Nanobody design against an Anaerovibrio cation transporter

A glycine in a helix marks this site on a cation transporter from Anaerovibrio, leaving an opening among lysines and aliphatic side chains. The target sequence may be just one domain of the protein. All structures and effects on binding here are a prediction model's presumably reasonable guesses, and none is measured.

Target: MKKNIKLDGLDCAVCAGKMEDGISKLEGVKSCKISYMSQRMIIDVEDGSYDTVMKSAKKIIHDLEPDVIING

Starting nanobody: QVQLQESGGGLVQAGGSLRLSCAASGRTSRLFYTGWFRKAPGKEREFVAAINFITDRIYYADSVKGRFAFSRDNAKNTVYLQMNSLKPEDTAVYYCVAAVGYSPRPELGEAYVYWGQGTQVTVSS

The two are predicted to dock like this:
């Protein structure tokens, strides 16, 4: 299951890279790309894993940039 | 699977120093945290220190802040715990720990699925 999620307020390209790396490591994630320039996350997750994956992904994003708004 | 091998424990006088090492092997690319817990006789396991590999934030128990320093060598998949100004109360078996889940509370033992065999640290008065 592939989703394109807007990440409003990304203001640190290094942080976006760390988000991508951390989210790619989560169990149930097939792939994750975060584009600082487009302010978007493209995430592909195993079926049935989306809610669990997104709970952890949101924690990772907010640990790196607390003010990011995740529209997905 | 991840294997953790501790080294560097021993006997030291109060006020002295020791450096613990923990070498990680296996599928280490999925680790979110590596850290140290300790177990003294008659006490529950106690959090000592950990690093979040995503944020590079290091966490310390209040009882060791300012005395212990956590560091890592990514090329060797090894973390270190420099223990200075040691007290008899620091006597314990020290366990290297690692987590594959992203936990908001790295000080909780249930976050860690991999545990080393432990290394004894004894601080004499």
């Amino acid at each position: 299951m592939k989703k394109n999620i807007k990440l409003d307020g990304l203001d640190c390209a290094v942080c976006a890279g760390k988000m991508e790396d951390g989210i790619s490591k989560l169990e149930g994630v097939k792939s994750c790309k975060i584009s600082y320039m487009s302010q978007r996350m493209i995430i592909d997750v195993e079926d049935g894993s989306y809610d669990t994956v997104m709970k952890s992904a949101k924690k990772i994003i907010h640990d790196l940039e607390p003010d990011v708004i995740i529209n997905g | 699977q991840v294997q953790l091998q501790e080294s560097g424990g021993g006997l030291v006088q109060a006020g002295g120093s020791l450096r613990l090492s923990c070498a990680a092997s296996g599928r280490t690319s999925r680790l979110f945290y590596t850290g140290w817990f300790r177990k003294a006789p008659g006490k529950e396991r106690e959090f000592v220190a950990a690093i979040n590999f995503i944020t590079d934030r290091i966490y310390y128990a209040d009882s060791v802040k300012g005395r212990f320093a956590f560091s890592r060598d990514n090329a060797k998949n090894t973390v270190y715990l420099q223990m200075n100004s040691l007290k008899p109360e620091d006597t314990a078996v020290y366990y290297c720990v690692a987590a594959v889940g992203y936990s908001p509370r790295p000080e909780l033992g249930e976050a860690y699925v991999y545990w080393g065999q432990g290394t004894q640290v004894t601080v004499s008065s």

Numbering is sequential along each chain. The glycine is target G22, which shares a helix with K18 and K25, followed by L26 in a loop. Another helix carries K55, S56, K59, I60, D63 and L64. Each candidate makes replacements in the template, meaning the best nanobody so far, and is compared with it.

Y102I, in CDR3, is predicted to weaken binding greatly. The tyrosine lies against target K59, I60 and D63 and hydrogen-bonds to D63. Isoleucine lacks both the ring and the hydroxyl, which probably explains why the model cannot place this candidate reliably.

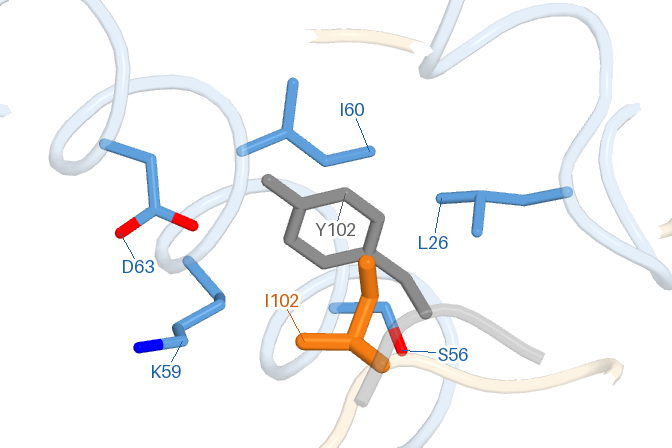
Y102I near target K59, I60 and D63, with the old side chain gray, the new one orange and target residues blue. Only one of the repeated predictions is pictured each time, with dashes for its possible hydrogen bonds; the discussion ignores those that don't recur across predictions.

S29Q and F32K in CDR1, with T55Y in CDR2, are computed to be highly unfavorable. Binder F32 covers target G22, K25 and L26, T55 rests on D63 and L64, and S29 only grazes K25. No dependable pose remains. Putting a lysine beside target K25 is a plausible cause, though it is not isolated.

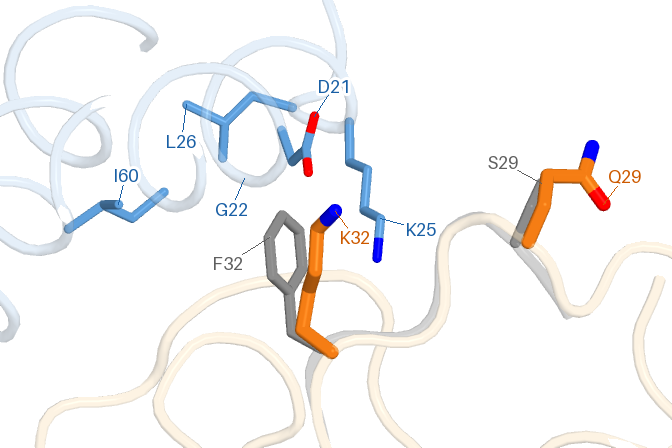
F32K and S29Q, laid onto the template's pose, near target G22, K25 and L26.

L31M, in CDR1, is predicted to be harmless, with no real gain. The leucine only brushes target K25 and the methionine makes no lasting contact, so little seems to depend on this side chain. The template stays.

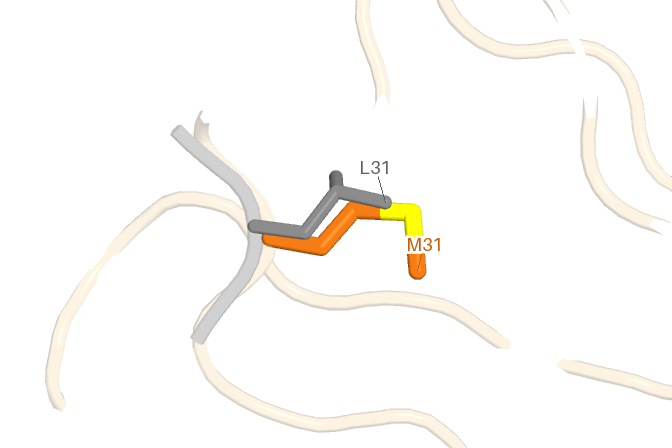
L31M, with no target residue near enough to draw.

With I54F in CDR2, predicted affinity is far lower. The isoleucine sits over target G22, whereas the phenylalanine candidate has no credible pose. The space there may be too tight for a rigid ring.

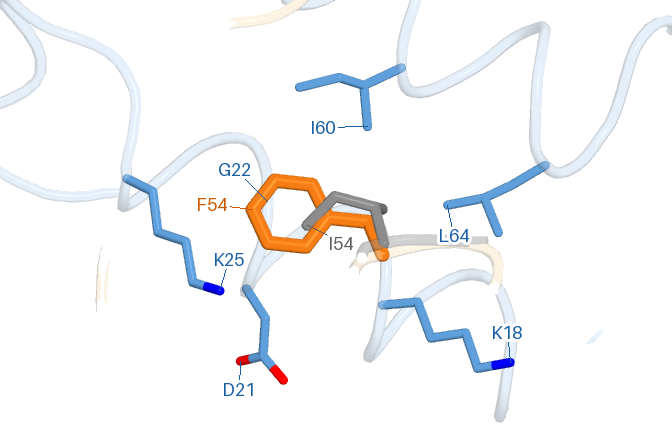
I54F, laid onto the template's pose, near target K18, G22 and K25.

S29G is predicted to be tolerated, leaving binding about level. Serine and glycine both skim target K25, suggesting that the hydroxyl contributes little. The replacement is not kept.

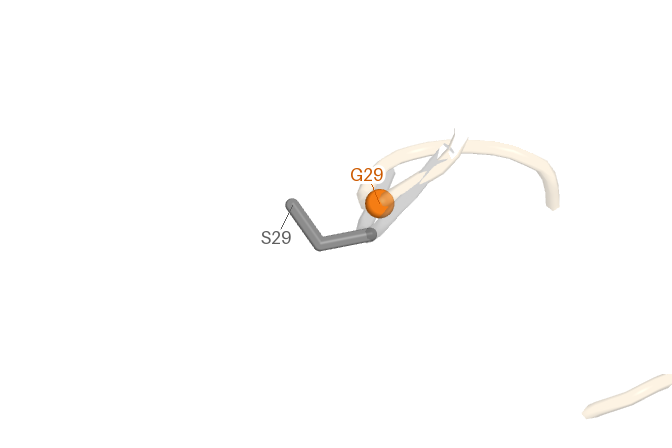
S29G, with no target residue close enough to show.

S29H, L31F and T55A together are predicted to weaken binding. The two new CDR1 rings stay as marginal to target K25 as their predecessors. Alanine at binder position 55 gives up D63 and hardly reaches L64, making the shorter side chain the likeliest cause.

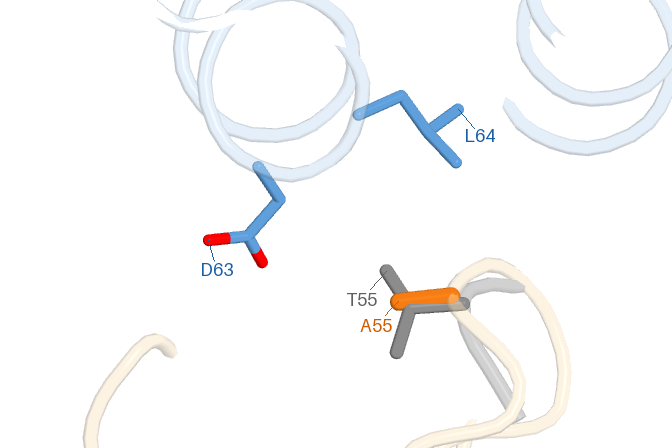
T55A beside target D63 and L64.

S29D, R30K and L31M in CDR1, with P104T in CDR3, are computed to be favorable. Binder position 30 loses its salt bridge to target E27, but the M31 backbone gains a hydrogen bond to K25. T104 lies against K59 as the proline did, and D29 only grazes K25, though its charge may suit that lysine. L31M was neutral alone, so credit goes to the set, which becomes the template.

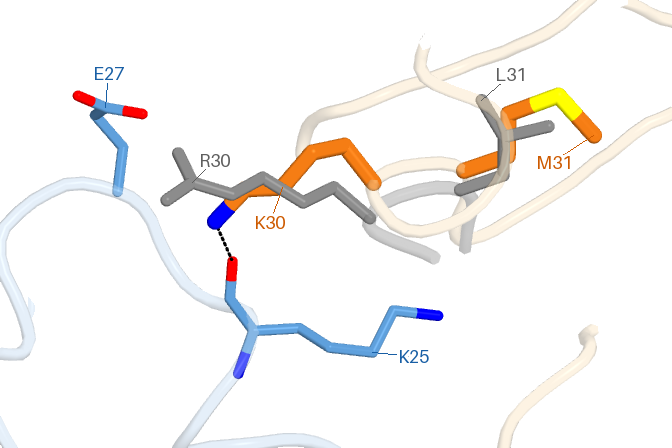
R30K and L31M near target K25 and E27.

Predicted affinity is lower with I54L, T55N and T104V. Binder L54 keeps target G22 and adds I60, but N55 retains only a faint touch on D63 and L64, as V104 does on K59. Those losses may outweigh the gain.

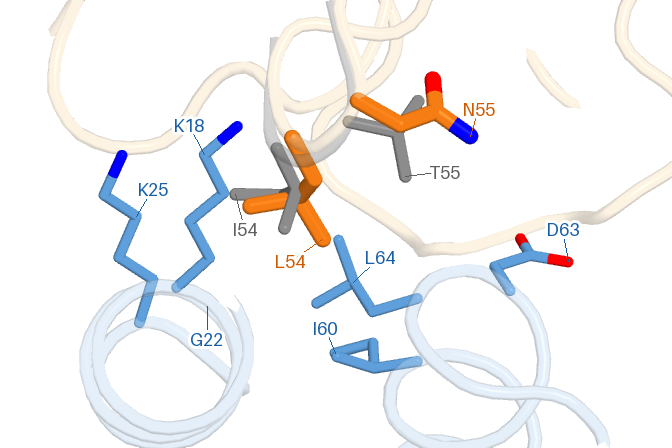
I54L and T55N near target G22, I60, D63 and L64.

F32D alone is predicted to be severely damaging. The ring's contacts with target G22, K25 and L26 give way to an uncertain pose. Aspartate might seem a good partner for K25, but this spot apparently needs a nonpolar surface against the glycine, the leucine and the lysine's hydrocarbon stem.

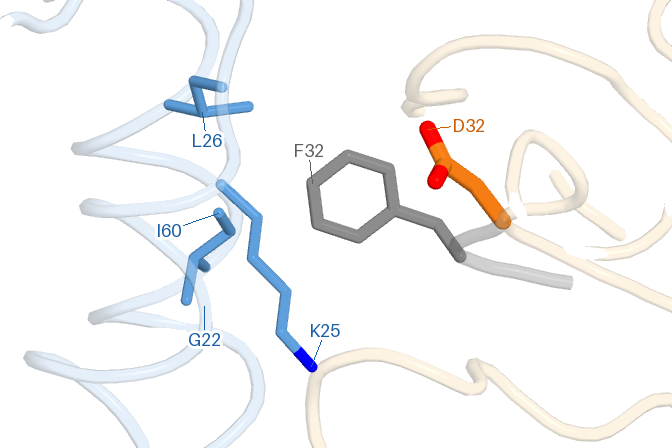
F32D beside target G22, K25 and L26.

D29W, N52H in CDR2, and Y102W leave predicted affinity about unchanged. Binder W102 keeps the tyrosine's contacts, including the hydrogen bond to target D63, and adds L64, so another ring with a donor seems to serve. The W29 backbone bonds to K25, and I54 gains K18, D21 and K25. Meanwhile T55 loses L64, T104 loses K59, and position 52 loses its faint touch on D63. These changes may cancel, and the template stays.

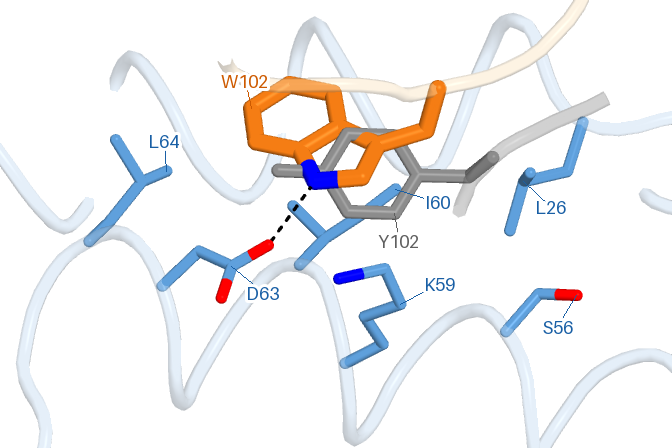
Y102W among target K59, I60, D63 and L64.

V113N, in CDR3, is predicted to be helpful and is carried forward. Neither side chain makes lasting contact with the target, so contacts do not explain the gain.

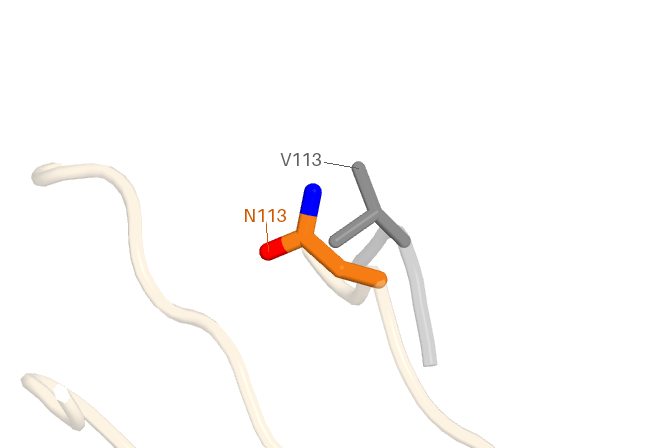
V113N, with no target residue within drawing range.

K30R, F32D, T55Y and Y102F are predicted to weaken binding sharply, leaving no trustworthy pose. Binder F102 lacks the hydroxyl that bonds to target D63, and Y55 adds bulk where threonine meets L64. Since F32D is so costly alone, little can be concluded about the others.

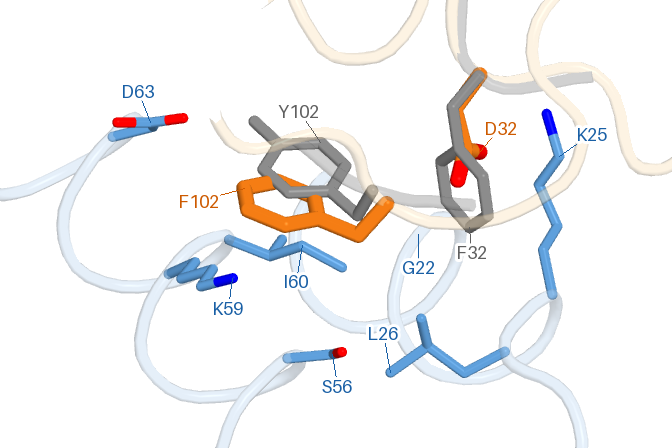
Y102F and F32D, laid onto the template's pose, near target G22, K25, K59 and D63.

The combination of K30E, F32Y and T55S is computed to be very unfavorable. The model again finds no convincing placement. Tyrosine brings a hydroxyl to the patch at target G22 and L26, serine drops a methyl near L64, and glutamate reverses a charge near K25 and E27. Any of these could contribute.

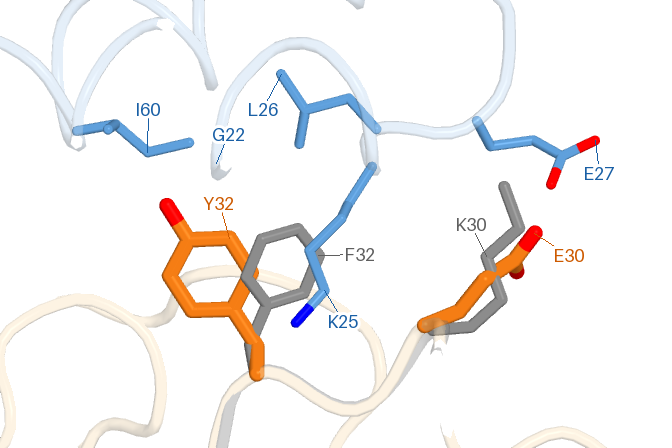
F32Y and K30E, laid onto the template's pose, near target G22, K25, L26 and E27.

Predicted affinity falls far with D29H, F32K, T55D and D56E, and the pose is unresolved. Charges replace the binder's ring over target G22 and its threonine against L64, while the CDR2 aspartate that forms a salt bridge with K18 is lengthened. Losing F32 is a likely cause, though not isolated here.

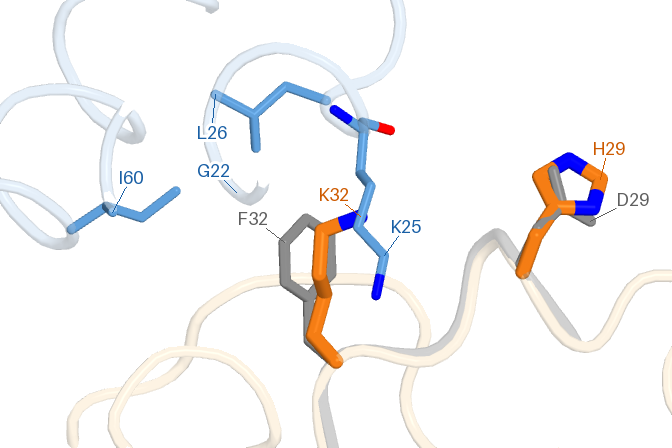
F32K and D29H, laid onto the template's pose, near target G22, K25 and L26.

T34M in CDR1, with S103D and R105D in CDR3, is predicted to be advantageous. None of the old residues holds the target, and among the new ones only D103 does, resting against K55. Binder Y33 gains a hydrogen bond to K59 and I54 moves from G22 to L64, while the D56 salt bridge to K18 and the packing of T104 against K59 are lost. A more acidic CDR3 plausibly suits these lysines, but no replacement is tested separately. All three enter the template.

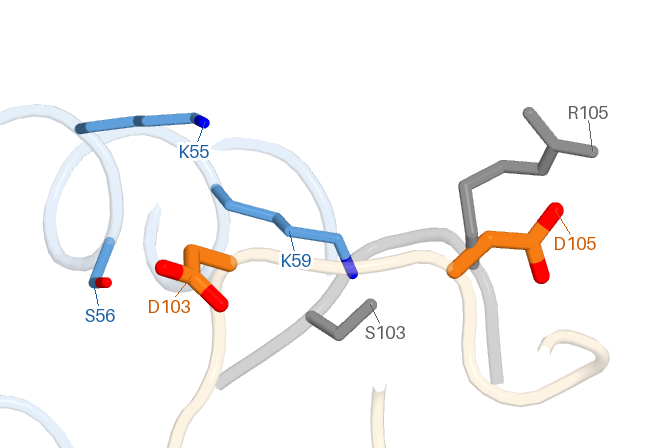
S103D and R105D near target K55, S56 and K59, with the old binder laid onto the new pose.

Y102K is predicted to be very harmful. Rather than pairing with target D63, the lysine leaves K59, I60 and D63 and only brushes L26. Binder F32 gains I60, I54 returns from L64 to G22, and G101 forms a backbone hydrogen bond with E27, while M31 loses its bond to K25. The new contacts apparently cannot make up for the ring.

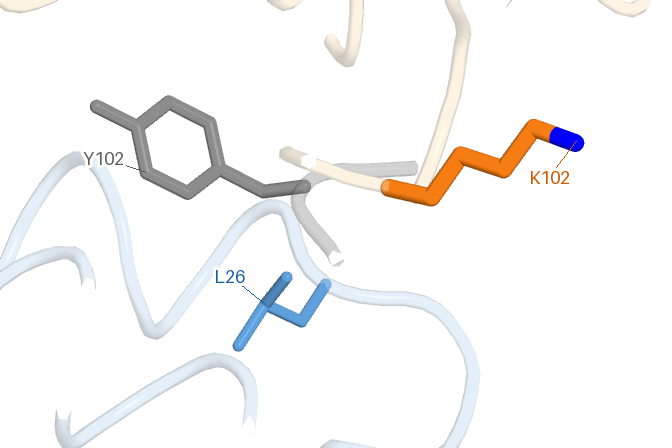
Y102K near target L26, with the old binder laid onto the new pose.

K30D, Y33T, Y102V and D103S are computed to be strongly unfavorable, and no reliable pose emerges. They remove the side chains that hydrogen-bond to target K59 and D63 and rest against K55. Valine at binder position 102 echoes the earlier isoleucine, though the blame may be shared.

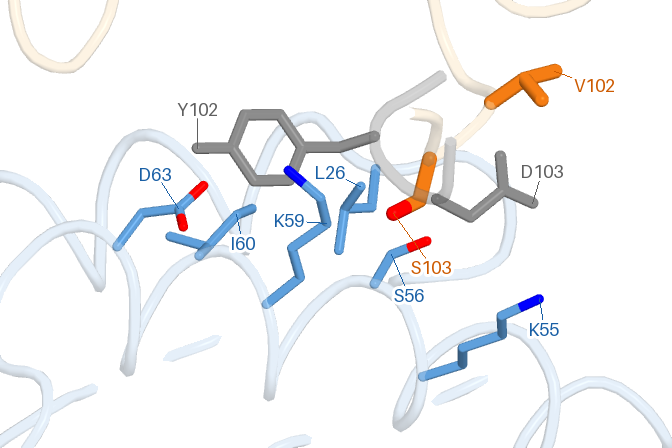
Y102V and D103S, laid onto the template's pose, near target K55, K59, I60 and D63.

D56E, Y102K and T104L are predicted to weaken binding. Binder K102 again abandons target K59, I60 and D63, merely skimming L26 and S56. E56 loses the faint contact with K18, and M31 its bond to K25. L104 now leans on K55, F32 and I54 gain I60, and G101 bonds to E27, which may explain why the loss is smaller than with Y102K alone. The template stays.

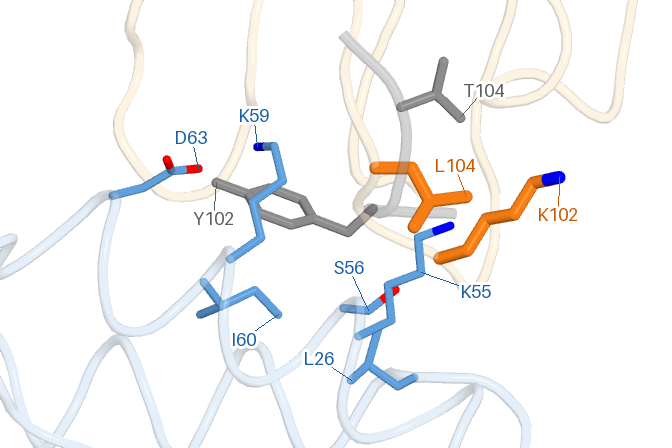
Y102K and T104L near target L26, K55, S56 and K59.

The best design overall carries S29D, R30K, L31M, T34M, S103D, P104T, R105D and V113N. Its predicted affinity is far higher than the starting nanobody's, and its interface is modelled with confidence.

Final nanobody: QVQLQESGGGLVQAGGSLRLSCAASGRTDKMFYMGWFRKAPGKEREFVAAINFITDRIYYADSVKGRFAFSRDNAKNTVYLQMNSLKPEDTAVYYCVAAVGYDTDPELGEAYNYWGQGTQVTVSS

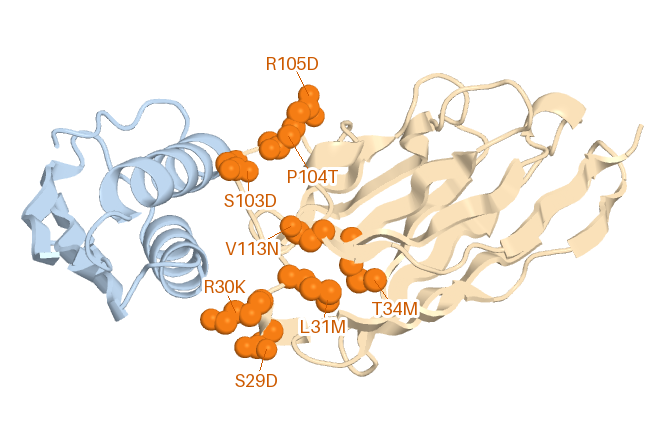
The final complex, with the target pale blue, the binder pale orange and side chains that differ from the start as orange spheres.

The predictions favor an interface built on two binder rings: phenylalanine at 32 over target G22, K25 and L26, and tyrosine at 102 against K59, I60 and D63. Tryptophan, which also hydrogen-bonds to D63, appears acceptable at 102 in the one combination tried. Around these they favor isoleucine at 54 and threonine at 55 near target L64, although position 55 is never varied alone. The best model also has hydrogen bonds from binder Y33 to K59 and from the M31 backbone to K25, with an acidic CDR3 facing K55. Binder positions 29 and 31 are fairly permissive, and the starting salt bridges appear dispensable. The predictions argue against a charge at 32, isoleucine or lysine at 102, and phenylalanine at 54.